# Mutating an antibody Fv against phosphatidylglycerophosphatase A

Target, phosphatidylglycerophosphatase A from an Acidobacteriota bacterium: MMTKARLAVALATWGGVGYFPVAPGTMGSLAAAAVGWLLVEYAGMPAWGFFPLALALFVPAAWSATETERANRAHDPGYVVIDEVVGQWFALAAIRPERWSDWLLAVLLFRLFDITKPPPIRRLEQLPAGWGVVADDAGAGLCAMMVLGAYRWLIASA

Starting Fv: VH: EVQLVQSGAEVKKPGESLKISCRGSGYDFGPPYIGWVRQMPGKGLEWMGIIHLIYLLTRYSPSFQGQVTISADKSINTAYLQWSSLKASDTAMYYCARVLGLKISPTYLPLYWGQGTLVTVSS VL: DIQMTQSPSSLSASVGDRVTITCRASQSVGISLNWYQQKPGKTPKLLIYAAYRLLSGVPSRFSGSGSGTDFTLTISSLQPEDFATYYCQQGLDPQYISFGQGTKVEIK

Computed backbone of the complex, before any changes:
């Protein structure tokens, strides 16, 4: 049987991806996109399905991030990447899955917003424990989703 | 609860080899790093190097490069520090620690420490 | 390599005193500076990380400040259990971690 701690760490690291020695956040985003591609390609999930999927993952993500923060007694351990998965899946909700450039753009936009953390996203960091960690990534993902949606609208109109 | 248990004190002569151990318990998953710190009698703390427990990648402080070997056996959650030929100057207390990396201004820090292994090297 | 220099190297103080320890880095470490306490015969314990953040479970009388090259650990009201040696540690890169030489806080 998996212990509470094992479950929390398995979720927080996204199955160990967070342990990667270089750029674990980027690796988390890429792993999220890879799982997302499999869901679209082999399970037939529509792209908009990423929105409720990210929403459903939000609470477990916040819980696992909070447990890892508690275990380390310190804020925002580097191996926690489940917040990247939540954010990346929100960003993927606006893609057209047949267009590989949309996938790439969703990843790049999410990484940009997550790294630069514009003021509305930075305020979400004030939430306690793992909730702030996941909420700012979710905010970054939603910003990326809106930008990509606007981009798609513009090219369709042209 | 996280515990790091180090092997017992050692008394050795110059030229002998030694391998000391640091075993982790009470922690299912956590920071993937174990670091080693030397403290000579009456002196401060000196960083020796670090090993990544998943990928078994080692990095040595320049002062200790080539002086010691850091290794690990993940199957028993144990890290090792070893010398091929001890010197009297290696007499010190040696600590292992689980090292935590934080995202803020990237900060690496030894968080959970072992109890220390006293190594005495004398003729 | 980044050298960490602490001052003073030792000090004597009474219970209730305000104690200040400084640490200077040879080059900027941003806020990647941590503070440890070590009692004789015991392992070091982390107090402050990222210059000013208090580790969970550490008493609030401990505080840290500074950035760049100059950092300060303050004990607002010294307690009997606080007599120990204190170390600063920069942690920009896990390969090149370095510690200050230590500051011994003794009972007056």
């Amino acid at each position: 049987m998996m212990t509470k701690a094992r479950l929390a760490v398995a979720l927080a690291t996204w199955g160990g991806v967070g342990y990667f020695p270089v750029a674990p956040g980027t690796m988390g985003s890429l792993a999220a996109a890879a799982v997302g591609w499999l869901l679209v390609e082999y399970a037939g999930m529509p792209a908009w399905g990423f929105f409720p999927l990210a929403l459903a993952l939000f609470v477990p993500a916040a819980w696992s991030a909070t447990e890892t923060e508690r275990a380390n007694r310190a804020h925002d351990p580097g191996y926690v990447v489940i917040d990247e998965v939540v954010g990346q899946w929100f960003a993927l909700a606006a893609i057209r899955p047949e267009r590989w450039s949309d996938w790439l753009l969703a990843v790049l936009l999410f990484r940009l917003f997550d790294i630069t953390k514009p003021p509305p996203i930075r305020r979400l960091e004030q939430l306690p424990a793992g909730w702030g960690v996941v909420a700012d990534d979710a905010g970054a993902g939603l910003c990326a989703m809106m930008v990509l949606g606007a981009y798609r609208w513009l090219i369709a109109s042209a | 609860e996280v515990q790091l248990v180090q092997s017992g004190a050692e008394v050795k002569k110059p030229g002998e080899s030694l391998k000391i151990s640091c075993r982790g318990s009470g922690y299912d998953f956590g920071p993937p790093y174990i670091g080693w710190v030397r403290q000579m009698p009456g002196k401060g703390l000196e960083w020796m190097g670090i090993i990544h427990l998943i990928y078994l990648l080692t990095r040595y402080s320049p002062s200790f490069q080539g002086q010691v070997t850091i290794s690990a056996d993940k199957s028993i959650n144990t890290a090792y520090l070893q010398w091929s030929s001890l010197k009297a100057s290696d007499t010190a207390m040696y600590y292992c620690a689980r090292v935590l990396g934080l995202k803020i201004s990237p900060t690496y820090l030894p968080l959970y420490w072992g109890q220390g292994t006293l190594v005495t090297v004398s003729s | 390599d980044i050298q960490m220099t602490q001052s003073p190297s030792s000090l004597s103080a009474s219970v209730g005193d305000r104690v200040t320890i400084t640490c200077r880095a040879s080059q900027s470490v941003g806020i990647s500076l941590n503070w440890y306490q070590q009692k004789p015969g015991k392992t070091p314990k982390l107090l402050i990380y990222a210059a000013y953040r208090l580790l969970s479970g550490v008493p609030s009388r401990f505080s840290g400040s500074g950035s760049g090259t100059d950092f300060t650990l303050t004990i607002s009201s010294l307690q009997p259990e606080d007599f120990a040696t204190y170390y600063c540690q920069q942690g920009l890169d896990p390969q090149y971690i370095s510690f200050g030489q230590g500051t011994k806080v003794e009972i007056k």

The site centred on target residues 71–80, where a helix runs into a loop, together with Y19, F20, P21 and the N-terminal region around R6. Residues are numbered sequentially along each chain, without an antibody numbering scheme. All structures and binding outcomes here were predicted by computer, and none was measured.

Each variant was compared with its parent, the best design up to that point. Mutations were carried forward only where stated.

## Around target residues 72–78

Heavy-chain L111V shortened a CDR-H3 leucine that rested against target N72. The modelled interaction got weaker. Valine only grazed N72, suggesting that leucine's reach mattered. Light-chain S56 also lost a backbone hydrogen bond with target R73, although heavy-chain F29 gained one to target Y79.

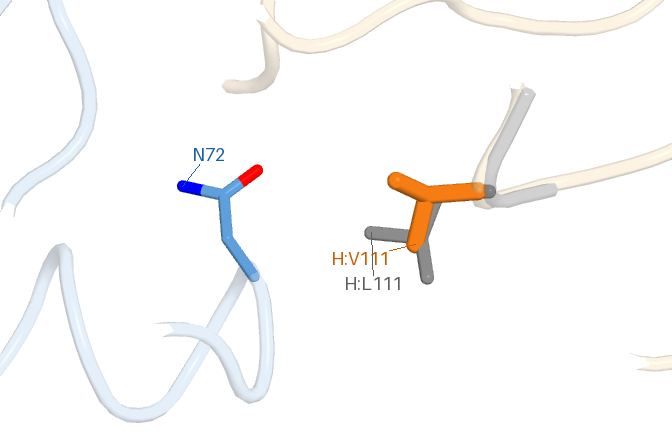
Heavy-chain L111V beside target N72, with the old side chain gray, the new one orange and the target blue. The close-ups each come from a single predicted structure, whose polar contacts are dashed; only those that persist from model to model count as bonds in the text.

Light-chain Y49P replaced a framework tyrosine that lay against target A74 and hydrogen-bonded to the H75 backbone. Predicted binding became much weaker, and the complex could not be placed reliably. Proline lacks both ring and hydroxyl, and may also have distorted the backbone.

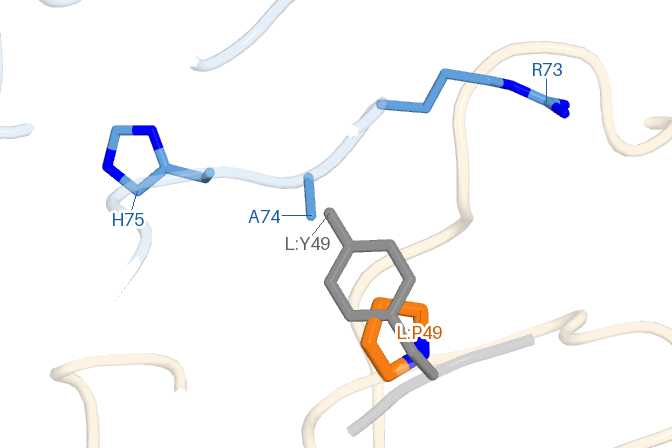
Light-chain Y49P with target R73, A74 and H75.

Heavy-chain L102D/light-chain L55M changed one leucine that skimmed target residues 74–78 and another that leaned on target R73. The modelled interaction was far weaker, with no dependable structure. Repulsion between the new aspartate and target D76 is plausible, but neither mutation was tested alone.

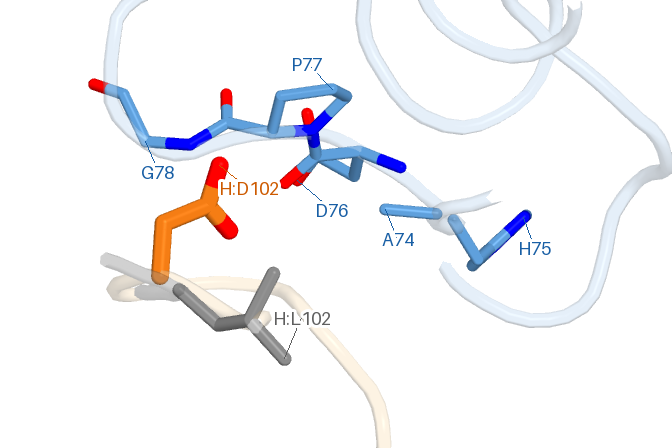
Heavy-chain L102D along target residues A74 to G78.

## CDR-H1 and the light-chain framework

Heavy-chain F29L removed an aromatic ring that touched target V9 and Y19. Predicted binding was essentially unchanged. Leucine packed against target R6 while heavy-chain D28 stopped doing so, and heavy-chain I104 met target H75 and D76. These gains and losses may have balanced.

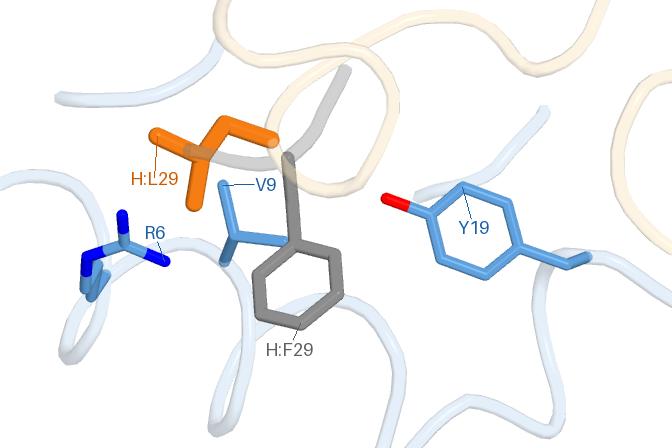
Heavy-chain F29L among target R6, V9 and Y19.

Light-chain Y49N exchanged the tyrosine contacting target A74 and H75 for a small amide. This greatly weakened the modelled interaction and left the binding geometry uncertain. Asparagine can form hydrogen bonds, but probably could not match tyrosine's reach or packing surface.

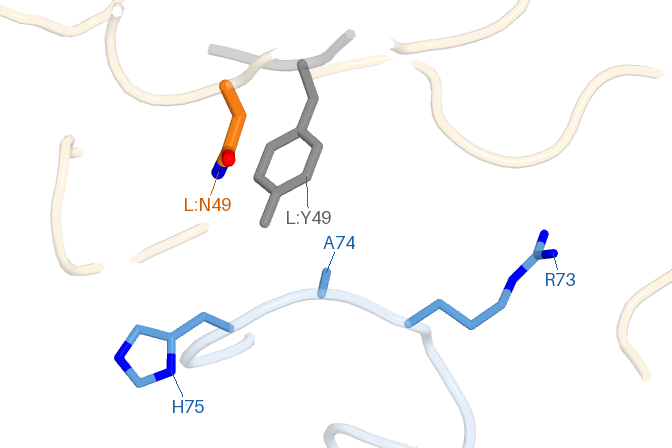
Light-chain Y49N with target R73, A74 and H75.

## CDR-H3 on the target loop

Heavy-chain L100H put a polar ring where leucine nestled against target N72 and Y79. A much weaker modelled interaction followed. No trustworthy contacts emerged, but histidine may have been the wrong shape for this space.

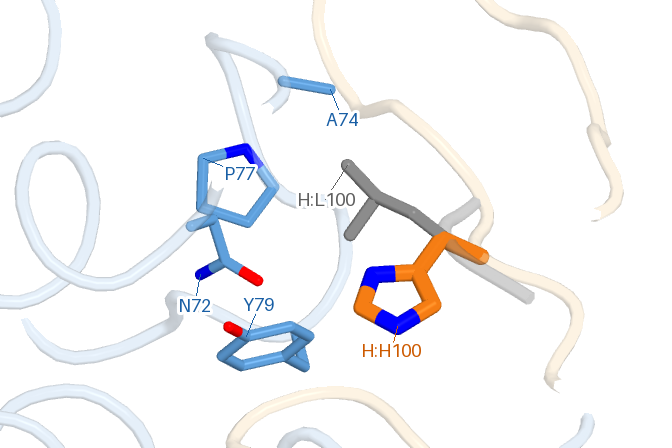
Heavy-chain L100H with target N72, A74, P77 and Y79.

Heavy-chain K103H replaced a lysine that formed salt bridges with target D76 and D83, packed against D76 and G78, and hydrogen-bonded to the D76 and V80 backbones. The predicted interaction weakened. Histidine kept only the packing and backbone bond with D76. Being shorter and mostly uncharged, it probably could not bridge the two aspartates. Heavy-chain D28 also lost its salt bridge to target R6.

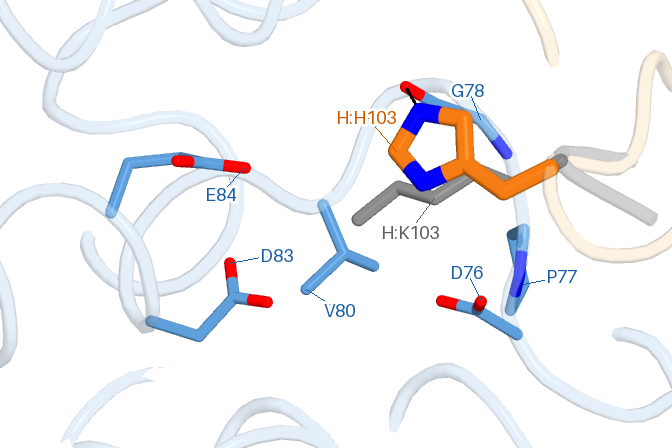
Heavy-chain K103H near target D76, G78, V80 and D83.

Heavy-chain L100M swapped the leucine against target N72 and Y79 for an unbranched hydrophobic residue. Modelled binding came out far weaker, without a reliable arrangement of the partners. Hydrophobicity alone thus seemed insufficient, and leucine's compact, branched shape may have mattered.

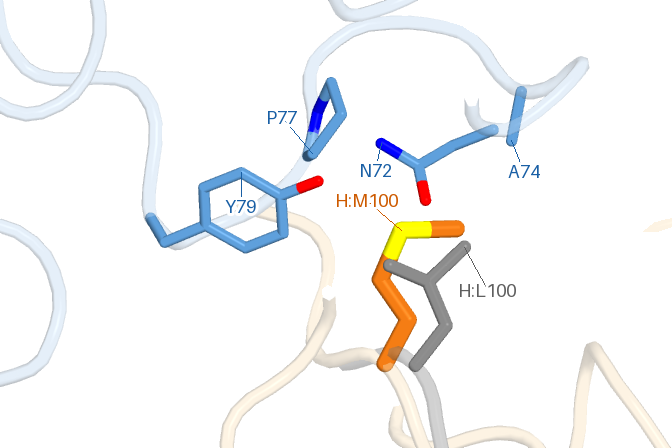
Heavy-chain L100M with target N72, A74, P77 and Y79.

## The patches at target Y19 and A74

Heavy-chain P32F/light-chain Y49I altered a proline resting on target Y19 and the tyrosine at target A74 and H75. The modelled interaction weakened sharply, and the new contacts could not be established. Loss of the tyrosine would fit the earlier results, though the bulky phenylalanine may have contributed.

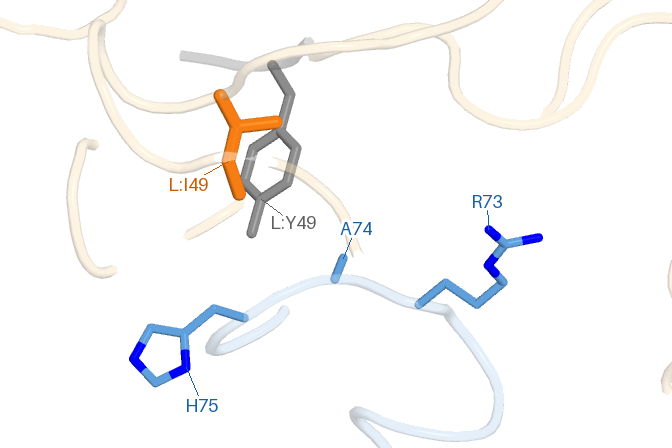
Light-chain Y49I with target R73, A74 and H75.

Heavy-chain F29N/light-chain Y49I combined the same tyrosine replacement with a polar substitute for the ring touching target V9 and Y19. Again the predicted interaction was far weaker, with no settled geometry. The shared Y49I was a likely cause, but the effect of F29N could not be separated from it.

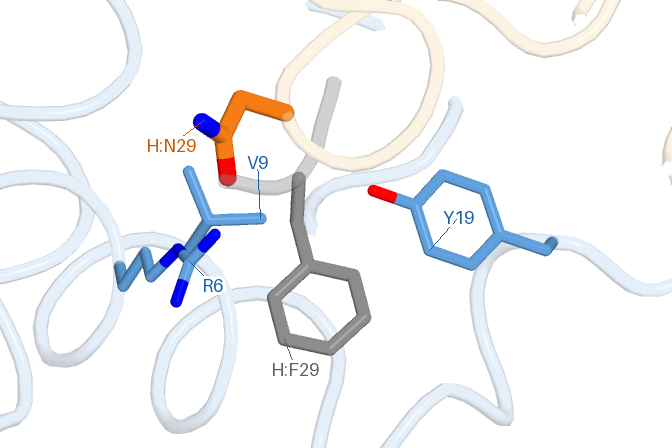
Heavy-chain F29N among target R6, V9 and Y19.

Heavy-chain G30I added a side chain to a glycine whose backbone hydrogen-bonded to target Y19. The modelled interaction held about steady. Isoleucine lost that bond and merely brushed target Y19 and Y79. A new bond from the heavy-chain F29 backbone to Y79 perhaps compensated.

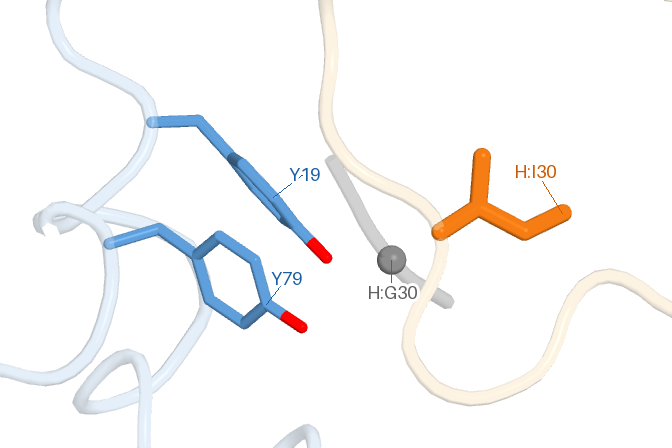
Heavy-chain G30I near target Y19 and Y79.

## CDR-H2, CDR-H3 and CDR-L2

Heavy-chain L53M/I104S changed two residues that had no consistent contact with the target. The modelled interaction got stronger, and this variant became the parent. M53 still made no lasting contact, whereas S104 hydrogen-bonded to target D76 through both its backbone and its side chain. A small hydroxyl donor suits a carboxylate, making serine the likelier contributor, although no variant isolated it.

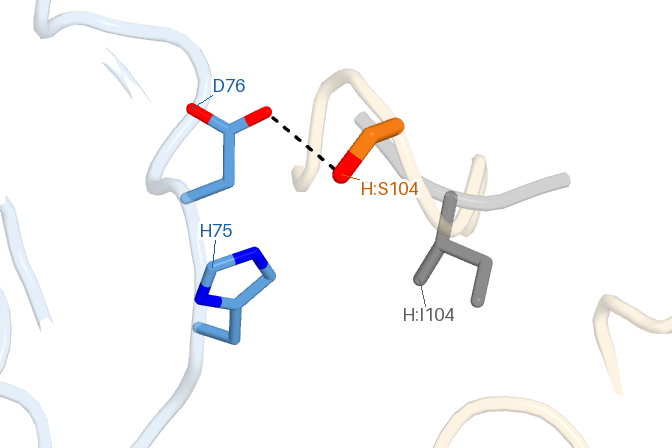
Heavy-chain I104S beside target H75 and D76.

Heavy-chain L100V/light-chain S56W replaced a leucine now lying against target N72 and P77, and a serine that held target R73 through packing and backbone hydrogen bonds. Predicted binding was weaker than in the new parent. Valine scarcely reached N72 or P77, while tryptophan lay against target R70 and R73 without the hydrogen bonds. Either loss could have been responsible.

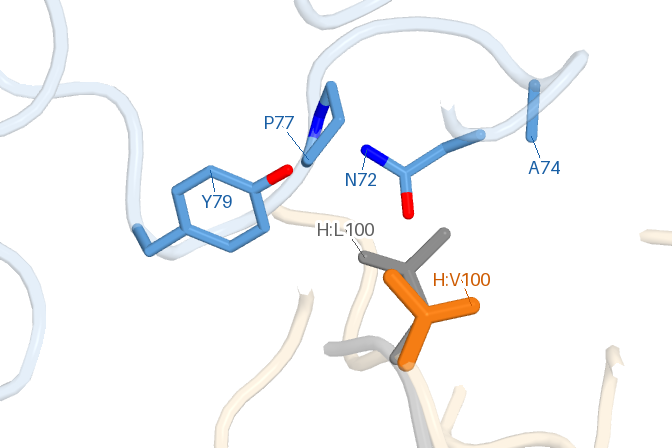
Heavy-chain L100V with target N72, A74, P77 and Y79.

## Along CDR-H1

Heavy-chain Y27P removed a tyrosine that had initially hydrogen-bonded to target N72 but had no persistent contact in this parent. There was no appreciable change in the modelled interaction. Proline made no stable contact either, so there may have been little to lose.

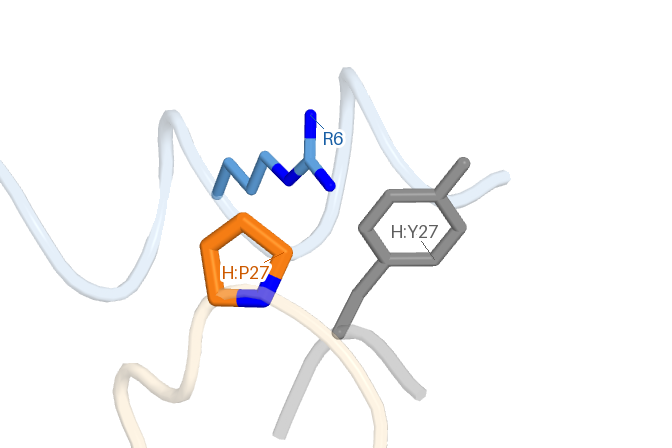
Heavy-chain Y27P near target R6, with the parent superimposed on the variant's pose.

Heavy-chain G30L replaced the glycine, which by now only lightly touched target Y19 and Y79. The predicted interaction strengthened, and the mutation was carried forward. Leucine itself found no regular partner on the target. Heavy-chain Y112 gained a hydrogen bond to target N72, while heavy-chain P31 lost its packing on Y79. The loop may have shifted, but these contacts do not clearly explain the gain.

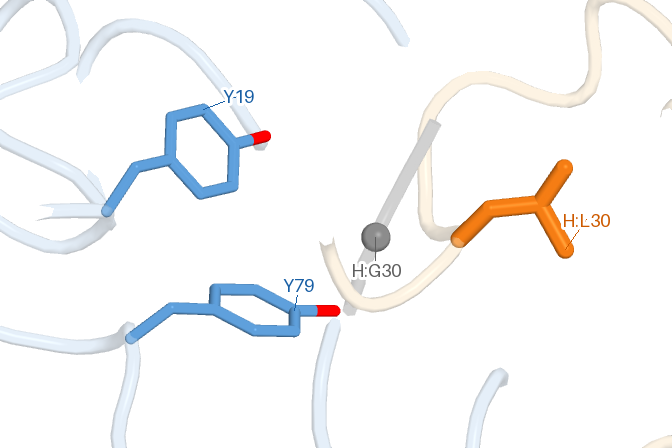
Heavy-chain G30L near target Y19 and Y79.

Heavy-chain I34A trimmed an isoleucine that made no sustained contact with the target. The modelled interaction became much stronger, and this mutation was also kept. Alanine did not engage the target either, but heavy-chain P31 and L100 now packed against target Y79, and heavy-chain S104 against target D76. Less bulk at the base of CDR-H1 may have let the loops settle closer.

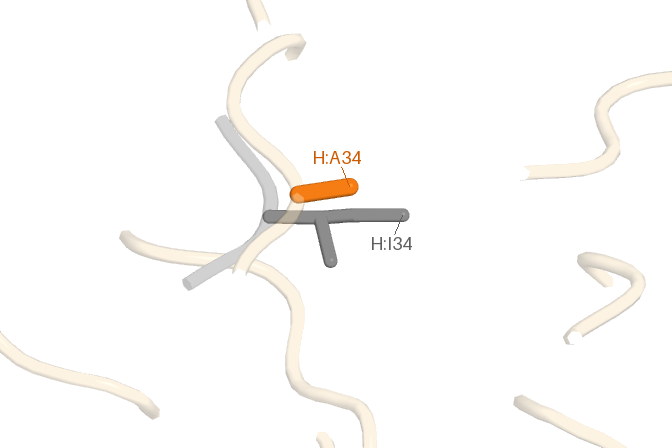
Heavy-chain I34A, with no target residue near enough to be drawn.

## The interface as a whole

The best design carried heavy-chain G30L/I34A/L53M/I104S and an unchanged light chain. Its modelled interaction was far stronger than that of the starting Fv, and its interface was predicted with confidence.

Final Fv: VH: EVQLVQSGAEVKKPGESLKISCRGSGYDFLPPYAGWVRQMPGKGLEWMGIIHMIYLLTRYSPSFQGQVTISADKSINTAYLQWSSLKASDTAMYYCARVLGLKSSPTYLPLYWGQGTLVTVSS VL: DIQMTQSPSSLSASVGDRVTITCRASQSVGISLNWYQQKPGKTPKLLIYAAYRLLSGVPSRFSGSGSGTDFTLTISSLQPEDFATYYCQQGLDPQYISFGQGTKVEIK

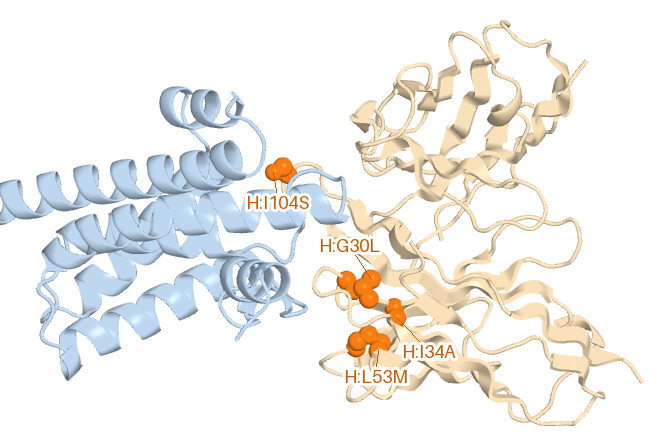
The final complex, with the target pale blue, the binder pale orange and the mutated side chains as orange spheres.

The predictions favor a binder that fits closely around the target's 71–80 stretch. In the heavy chain, that means leucine at 100 against target N72, P77 and Y79, and leucine at 111 against N72. The target's acidic D76 and D83 appear to want a long, positive lysine at heavy-chain 103, probably helped by a small hydrogen-bond donor at 104. In the light chain, the predictions favor tyrosine at 49 for target A74 and H75, with less direct support for keeping L55 and S56 against R73.

Aromatic and hydrophobic heavy-chain residues covered the rest: P32, H52, I54, Y55 and L57 over target residues 19–21, and F29 against the helices, beside the salt bridge from heavy-chain D28 to target R6. Most of these went untested, although 29 tolerated leucine. Behind the contacts, the predictions favor leucine at heavy-chain 30 and a small alanine at 34.

They argue against replacing light-chain Y49, reshaping heavy-chain L100, shortening heavy-chain L111 or giving up heavy-chain K103, and more tentatively against placing an acidic side chain near target D76.